Side-chain swaps in a nanobody against an IclR family regulator

The nanobody covers a surface of helices, a strand and loops on its target, an IclR family transcriptional regulator from Pseudomonadota. One helix presents arginine, serine and glutamine side chains. Beside it lie a largely nonpolar strand and loop, and a patch of small residues where other helices end. All structures and effects on binding described here come from computation, not from experiment.

Target sequence: MPRKATTTSRREVMGGLAKGLEVIRAFTREQPALTLTQVAAASKLPAATARRCLHTLEELGYVTRSGRSFLLRPKVLELGSAYLDSMNIDAVTRNYLEDLALRTGDSAALAVLDGTEIVYVARASLRTLLRLEAHVGSRLPAYPTSMGRVLLAGLTPERLGWYFANARIEPLTEHTVTDRRQLERLVDECRRNGYSAVEDELAFGVVAVAVPVVDNAGRVVAALNSSGHSKKLSKAQLVRERLPMLRQVSRQISQELAHVPALALSAQV

Starting nanobody: QLQLVESGGGLVQAGGSMRLSCAASRNIDPDLWGWHRQAPGKQRELVAKILDGSPSYADSVKGRFTISRDNTKNTVYLQMNSLKVEDTAVYYCAAFSFGRIRLYWGQGTQVTVSS

The predicted pose of the binder on its target:
Amino acid sequence: MPRKATTTSRREVMGGLAKGLEVIRAFTREQPALTLTQVAAASKLPAATARRCLHTLEELGYVTRSGRSFLLRPKVLELGSAYLDSMNIDAVTRNYLEDLALRTGDSAALAVLDGTEIVYVARASLRTLLRLEAHVGSRLPAYPTSMGRVLLAGLTPERLGWYFANARIEPLTEHTVTDRRQLERLVDECRRNGYSAVEDELAFGVVAVAVPVVDNAGRVVAALNSSGHSKKLSKAQLVRERLPMLRQVSRQISQELAHVPALALSAQV
Amino acid sequence: QLQLVESGGGLVQAGGSMRLSCAASRNIDPDLWGWHRQAPGKQRELVAKILDGSPSYADSVKGRFTISRDNTKNTVYLQMNSLKVEDTAVYYCAAFSFGRIRLYWGQGTQVTVSS
């Protein structure tokens, strides 16, 4: 009789690669330089393992040493560029986002869903509008963001159920909606209306409106937003004054996505 | 519940022509229409799409198939000329409106091209 246990099928994992990536991720805005002990603690690795990872990354040119501390080198940006180049995101989206930012004075961005977070993949702004700067590669929780709610609205019921089972839903401001039933209703409303607008939920002063970007088959693969400061524009004004423009641009970007089929595949993990 | 209804399928000789139609059962005013097909044992594939009047085609049908829409009837068409046996499949209509976040599918219509 064949074995039928609920045996967890282990994937073949290269432990050294996994550990090296965790070491790279240990460096932050708050701690751009770390000692060996600090790297080991932040990456949750034994000190000997962290030392070997740092040595390898130094030999490959991703890390440099200054005294007893380590820092990332600019070469790390090549990993992000490999993603952006292989997805051809800038060629498809740059002019549209720059035009939006010029015409509105807002920040314009494109994001994809990765797990329970959104990842910024393109952005244009004339200047920093908020203390919480979002850059290409920035990750934010999906539930309190305009782009996140659009991306959640595009999910199947099974994938949306997974989202709520796995997301860490926390109050980021006193205005953050954290109740699951209320969030589900907001996602349903987004689905019915074809957009989401959010004010002060991610951070005080942040107001944004977002619309879907779709692939050739009509699947939502990204979200496009316009964001600004809530003291300058109310949520209602932002919707009235930005939404028609955003809908036009999202259709234009969606037409261009015939040239980027890989984006849909990589975003739908 | 809104439905897309395909019509116009059937049996046709190789080299012949056929026109498929797809009408929405409710007025949702779709922005993106697509024709997909699925041959026996194969994956469903996009054949043609039209978004805001701009058509696009799979290489295998370019020059032979034409997608068009009639906004007054909320209908999209697929004109299929110079049909080949390998065009035999179930053809599905799909539609998406940017005023909603939902993709709709029709039930499919069989196209059979005989030699």

Residues are numbered sequentially along each chain, without an antibody numbering scheme. In the starting model, binder D31 in CDR1 and L51 and D52 in CDR2 face the target helix bearing R251, S254 and Q255. In CDR3, F96 and F98 lie against target V214, while I101 sits among target V150, A153, C190, R191, G194 and P212. Each design is built on and compared with the template, meaning the best design up to that point, which is at first the starting nanobody.

The D31E/K49H mutant is predicted to bind the target more avidly than the starting nanobody. In CDR1, E31 rests against target R251 as D31 does, with the same charge on a longer side chain. In CDR2, H49 stays against target N216 but lacks the hydrogen bond that lysine makes to it. These contacts offer no clear reason for the gain, and this design alone cannot divide the credit between the swaps. Both enter the template.

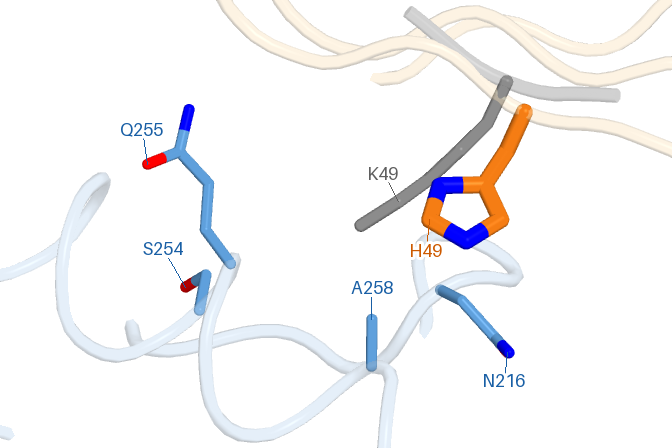
The K49H swap beside target N216, S254, Q255 and A258, with the old side chain in gray, the new one in orange and target residues in blue. Throughout, dashed lines are the polar contacts of just the one model drawn; the description keeps to bonds found in a majority of the models.

S54R: a better binder, by prediction. Serine at this CDR2 position only grazes target Q255, whereas arginine lies against it. The longer side chain probably covers a part of the helix that serine can hardly reach. R54 is carried forward, so the template now holds D31E/K49H/S54R.

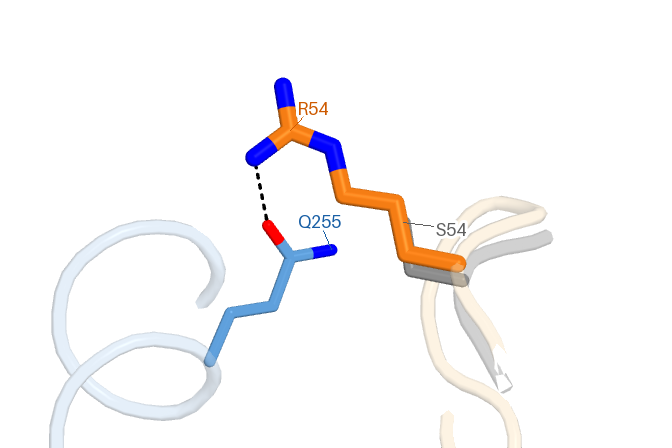
The S54R swap next to target Q255.

If E31D is made, the binder is expected to bind the target far worse. The restored aspartate forms a salt bridge with target R251, where glutamate simply packs, and binder I101 gains contact with target V150. Both changes look favorable, so the contacts do not explain the loss. The reversal does isolate position 31, however, and shows that the predictions prefer glutamate in this background. E31 stays.

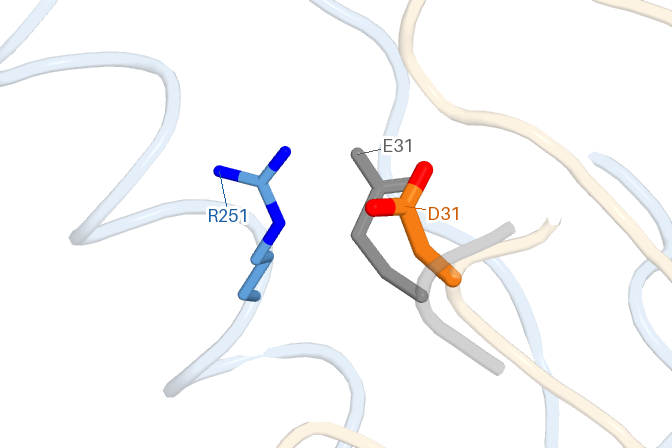
The E31D swap next to target R251.

The H49Y mutant is predicted to bind about as well as the template. Tyrosine keeps the contact that histidine makes with target N216 and extends from CDR2 to target A258. There appears to be room for a larger ring, but the added contact brings no evident benefit, and the template retains H49.

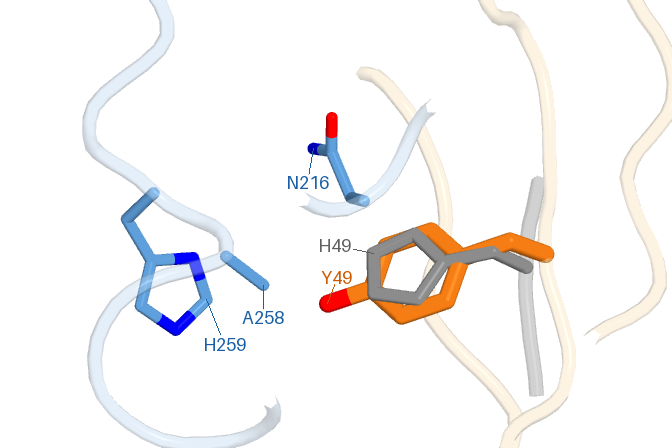
The H49Y swap with target N216, A258 and H259.

L51N: a far worse binder in the computation. In the template, this CDR2 leucine lies across target R251, S254 and Q255 and makes a backbone hydrogen bond to Q255. The mutant cannot be placed reliably on the target, so its contacts are unknown. Asparagine is close to leucine in size but polar, which suggests that the position needs a nonpolar surface against the hydrocarbon portions of the helix side chains. L51 is kept.

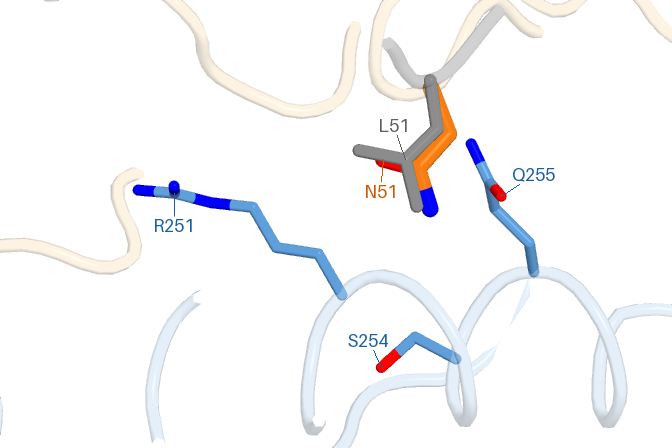
The L51N swap with target R251, S254 and Q255.

If L51Q/R100Q is made, predicted binding becomes far weaker. The swaps put a polar amide in place of both the helix-facing leucine and a CDR3 arginine that only brushes target R191, R192 and G194. No dependable model of the complex results. Loss of the leucine is the likelier cause, given its closer packing and the result for L51N, but a contribution from R100Q cannot be excluded. Neither swap is adopted.

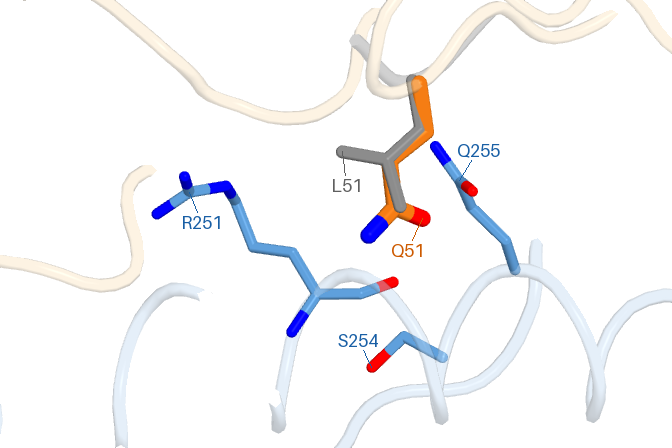
The L51Q swap, overlaid on the template's pose, with target R251, S254 and Q255.

The R100Y mutant is expected to bind less avidly than the template. Tyrosine settles against target R192, whereas arginine makes only glancing contact with R191, R192 and G194. Closer contact therefore does not ensure a better interface. A rigid aromatic ring may be awkward between binder G99 and I101, which both form backbone hydrogen bonds with the target, although the contacts themselves show no cause. R100 remains.

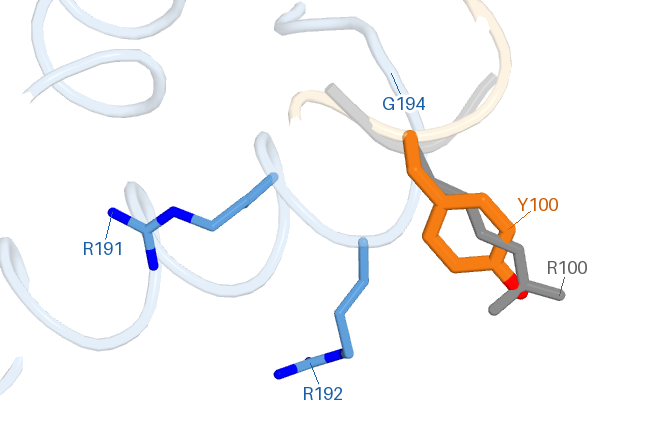
The R100Y swap with target R191, R192 and G194.

L51D/R54Y: a much poorer binder, as modelled. Both CDR2 swaps replace residues that lie against target Q255, and the mutant has no trustworthy bound arrangement. Aspartate might seem a good partner for the nearby target R251, but a carboxylate is costly to remove from water and probably a poor substitute for leucine in a packed site. The effect of Y54 cannot be separated from that of D51, and the template is unchanged.

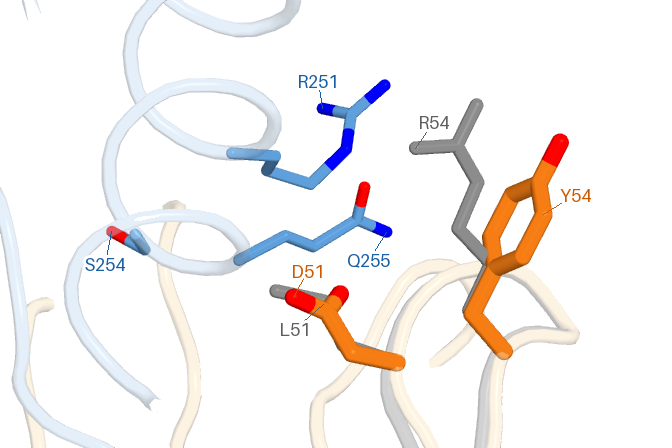
The L51D/R54Y swaps, overlaid on the template's pose, with target R251, S254 and Q255.

If F98Y is made, the binder is predicted to bind about equally well. The CDR3 ring still sits against target V214 and R251, and tyrosine adds a hydrogen bond to target S254. At the same time, binder L51 loses its contact with S254. The gain and the loss may offset each other, with one binder residue taking over the partner of another. The template keeps F98.

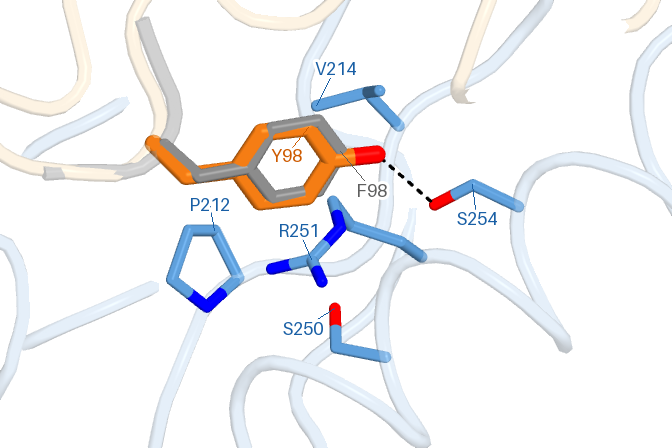
The F98Y swap with target P212, V214, S250, R251 and S254.

The L51T mutant is computed to bind far less avidly than the template. Its position on the target is too uncertain for contacts to be assigned. Threonine is shorter than leucine, branches next to the backbone and carries a hydroxyl, so it probably cannot cover target R251, S254 and Q255 in the same way. The result agrees with the other polar replacements at this position, and leucine stays.

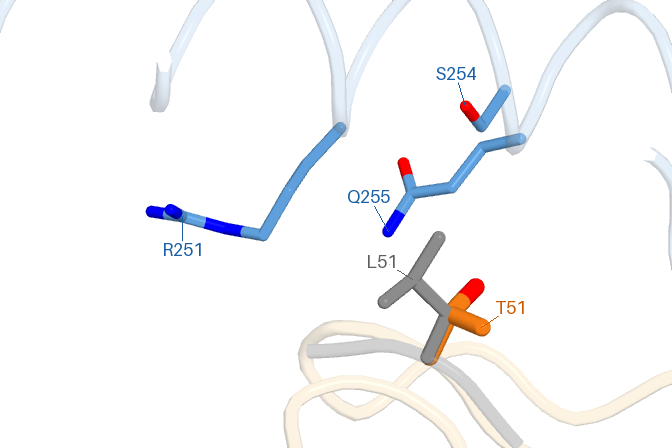
The L51T swap, overlaid on the template's pose, with target R251, S254 and Q255.

D52N: a large drop in predicted binding. In the template, D52 of CDR2 forms a salt bridge with target R251, while the mutant yields no reliable complex. Asparagine preserves the size and approximate shape of aspartate and removes its charge. The charge pairing is thus the most plausible thing lost, and D52 is retained.

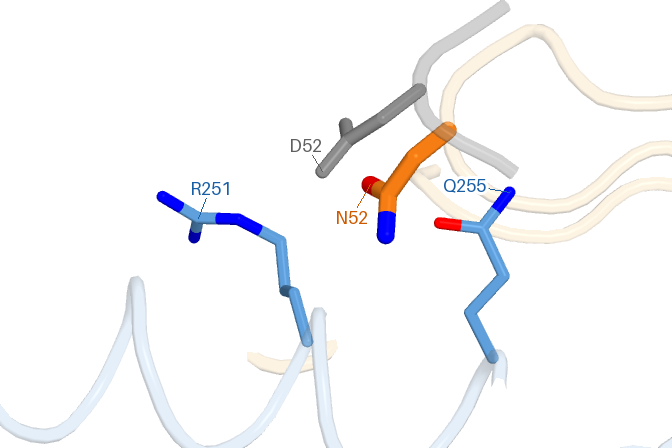
The D52N swap with target R251 and Q255.

If F98G/R100K is made, the binder is expected to bind much worse. Glycine removes the ring that lies on target V214 and R251 and makes CDR3 more flexible, while lysine conserves the charge at the lightly engaged position 100. The binding mode of the mutant is unresolved. Removal of the ring is the more drastic change and the likelier cause, though neither swap is tested alone. Both are discarded.

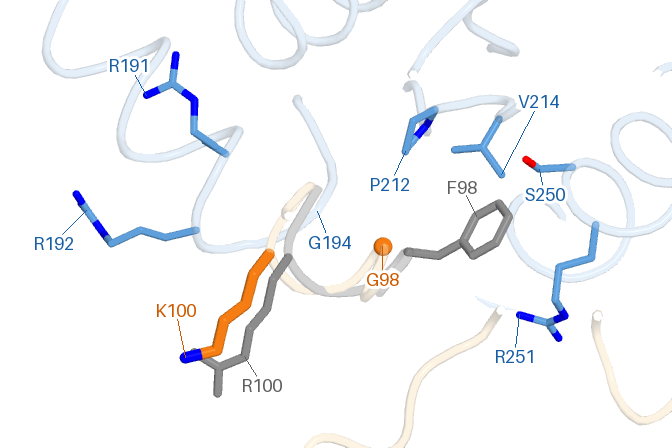
The F98G/R100K swaps with target residues including R191, R192, V214 and R251.

The R100E mutant should, by prediction, bind much as the template does. Glutamate rests against target R192, which arginine only skims, and binder I101 picks up contact with target V150. A charge reversal beside target R191 and R192 might be expected to help, yet no net benefit appears. Position 100 does not seem to need a positive charge, so lost charge is unlikely to account for the R100Y result. The template keeps R100.

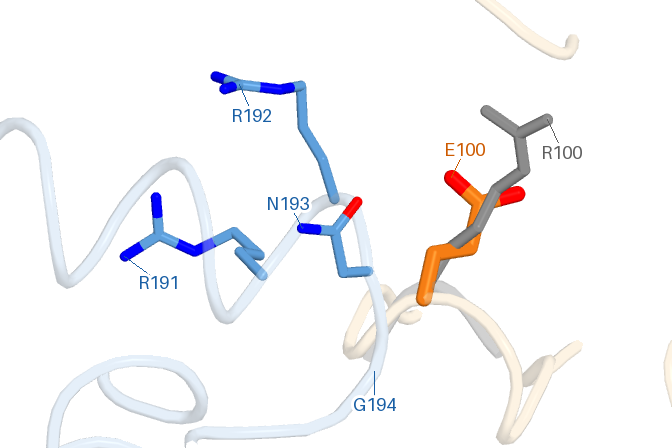
The R100E swap with target R191, R192, N193 and G194.

F96V: a far weaker binder, by computation. In the template, this CDR3 phenylalanine spreads over target V214, G218 and V220, whereas the valine mutant cannot be positioned with confidence. Valine is also nonpolar, so hydrophobic character alone appears insufficient. A broad ring probably suits the patch because it can lie close over the glycine while reaching the valines. F96 stays.

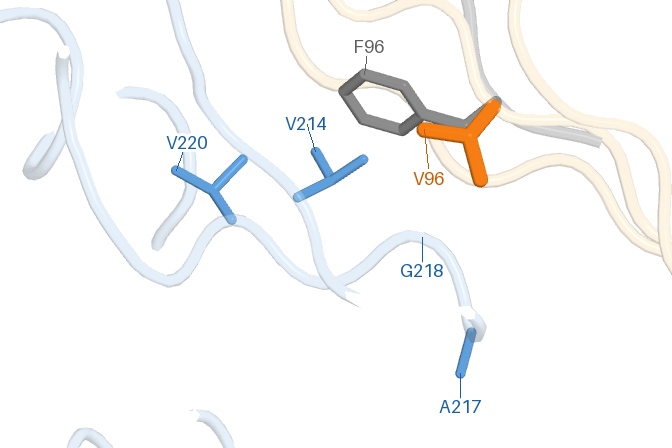
The F96V swap, overlaid on the template's pose, with target V214, A217, G218 and V220.

If L32D/F98M is made, modelled binding falls sharply. L32 in CDR1 lies at the fringe of target V214, D215, N216 and G218, and F98 presses on V214 and R251. The mutant gives no credible bound structure. Aspartate may be unfavorable near target D215 and the nonpolar strand, and flexible methionine may be a poor stand-in for a flat ring. Either or both could be responsible, and neither is carried forward.

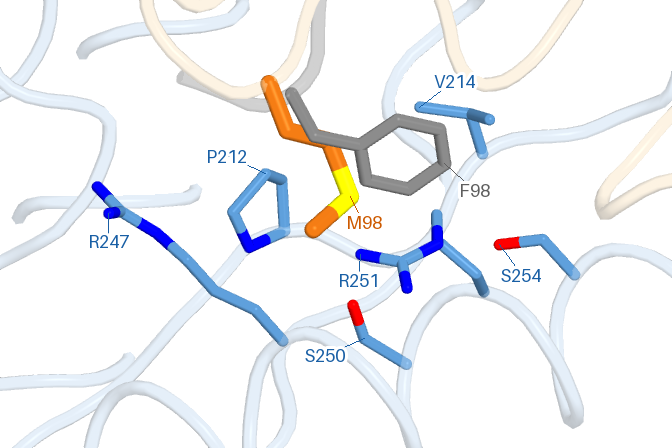
The F98M swap, overlaid on the template's pose, with target P212, V214, R247, S250, R251 and S254.

The R54S/R100F mutant is predicted to bind far less avidly than the template. Serine at position 54 returns to a marginal contact with target Q255, and F100, like arginine, hardly engages target R191, R192 and G194. The design undoes the favorable S54R swap and places a ring where tyrosine is unfavorable, so both changes may contribute. The template stands.

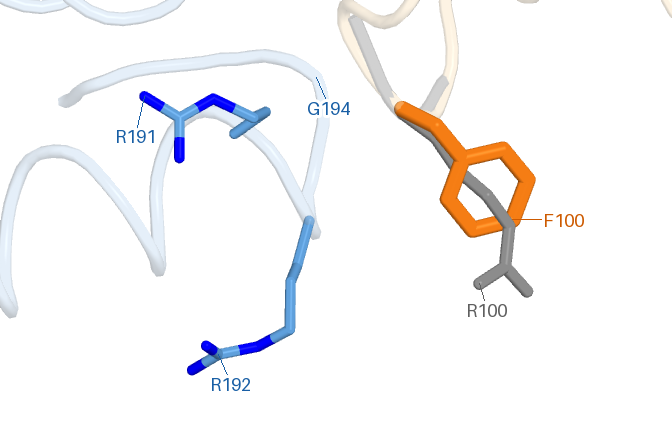
The R100F swap with target R191, R192 and G194.

The best design overall is D31E/K49H/S54R. It is predicted to bind far better than the starting nanobody, and its interface is modelled with confidence.

Final nanobody: QLQLVESGGGLVQAGGSMRLSCAASRNIDPELWGWHRQAPGKQRELVAHILDGRPSYADSVKGRFTISRDNTKNTVYLQMNSLKVEDTAVYYCAAFSFGRIRLYWGQGTQVTVSS

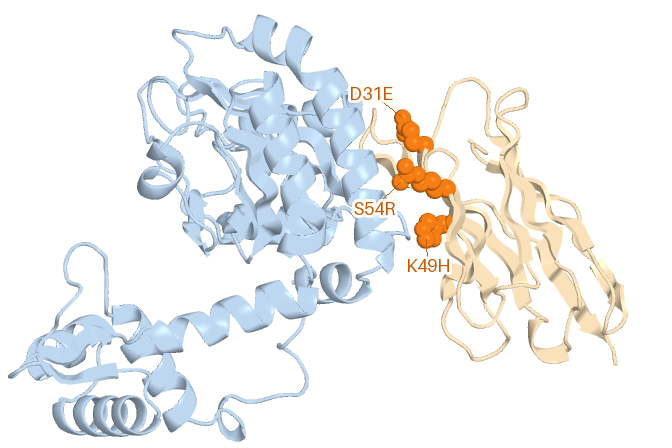
The whole final complex, with the target in pale blue, the binder in pale orange and the D31E/K49H/S54R side chains as orange spheres.

The predictions favor a binder that meets the target helix at R251, S254 and Q255 with both charge and nonpolar packing. This means aspartate at binder position 52 for the salt bridge, leucine at 51, glutamate over aspartate at 31, and the reach of arginine at 54. Over target V214 they favor aromatic rings, with phenylalanine at 96 and either phenylalanine or tyrosine at 98. Binder G99 and I101 pair with the target backbone at G194 and R191, and I101 also fills the patch around target A153, C190 and P212, but neither position is varied, so their importance is inferred from the model alone.

Tyrosine at binder position 49 and glutamate at 100 are tolerated without predicted gain. The changes to avoid are a polar residue at 51, loss of the charge at 52, a small side chain at 96 and tyrosine at 100. On the weaker evidence of paired swaps, the predictions also disfavor loss of the ring at 98. An extra contact or hydrogen bond is not in itself enough to improve predicted binding to this surface.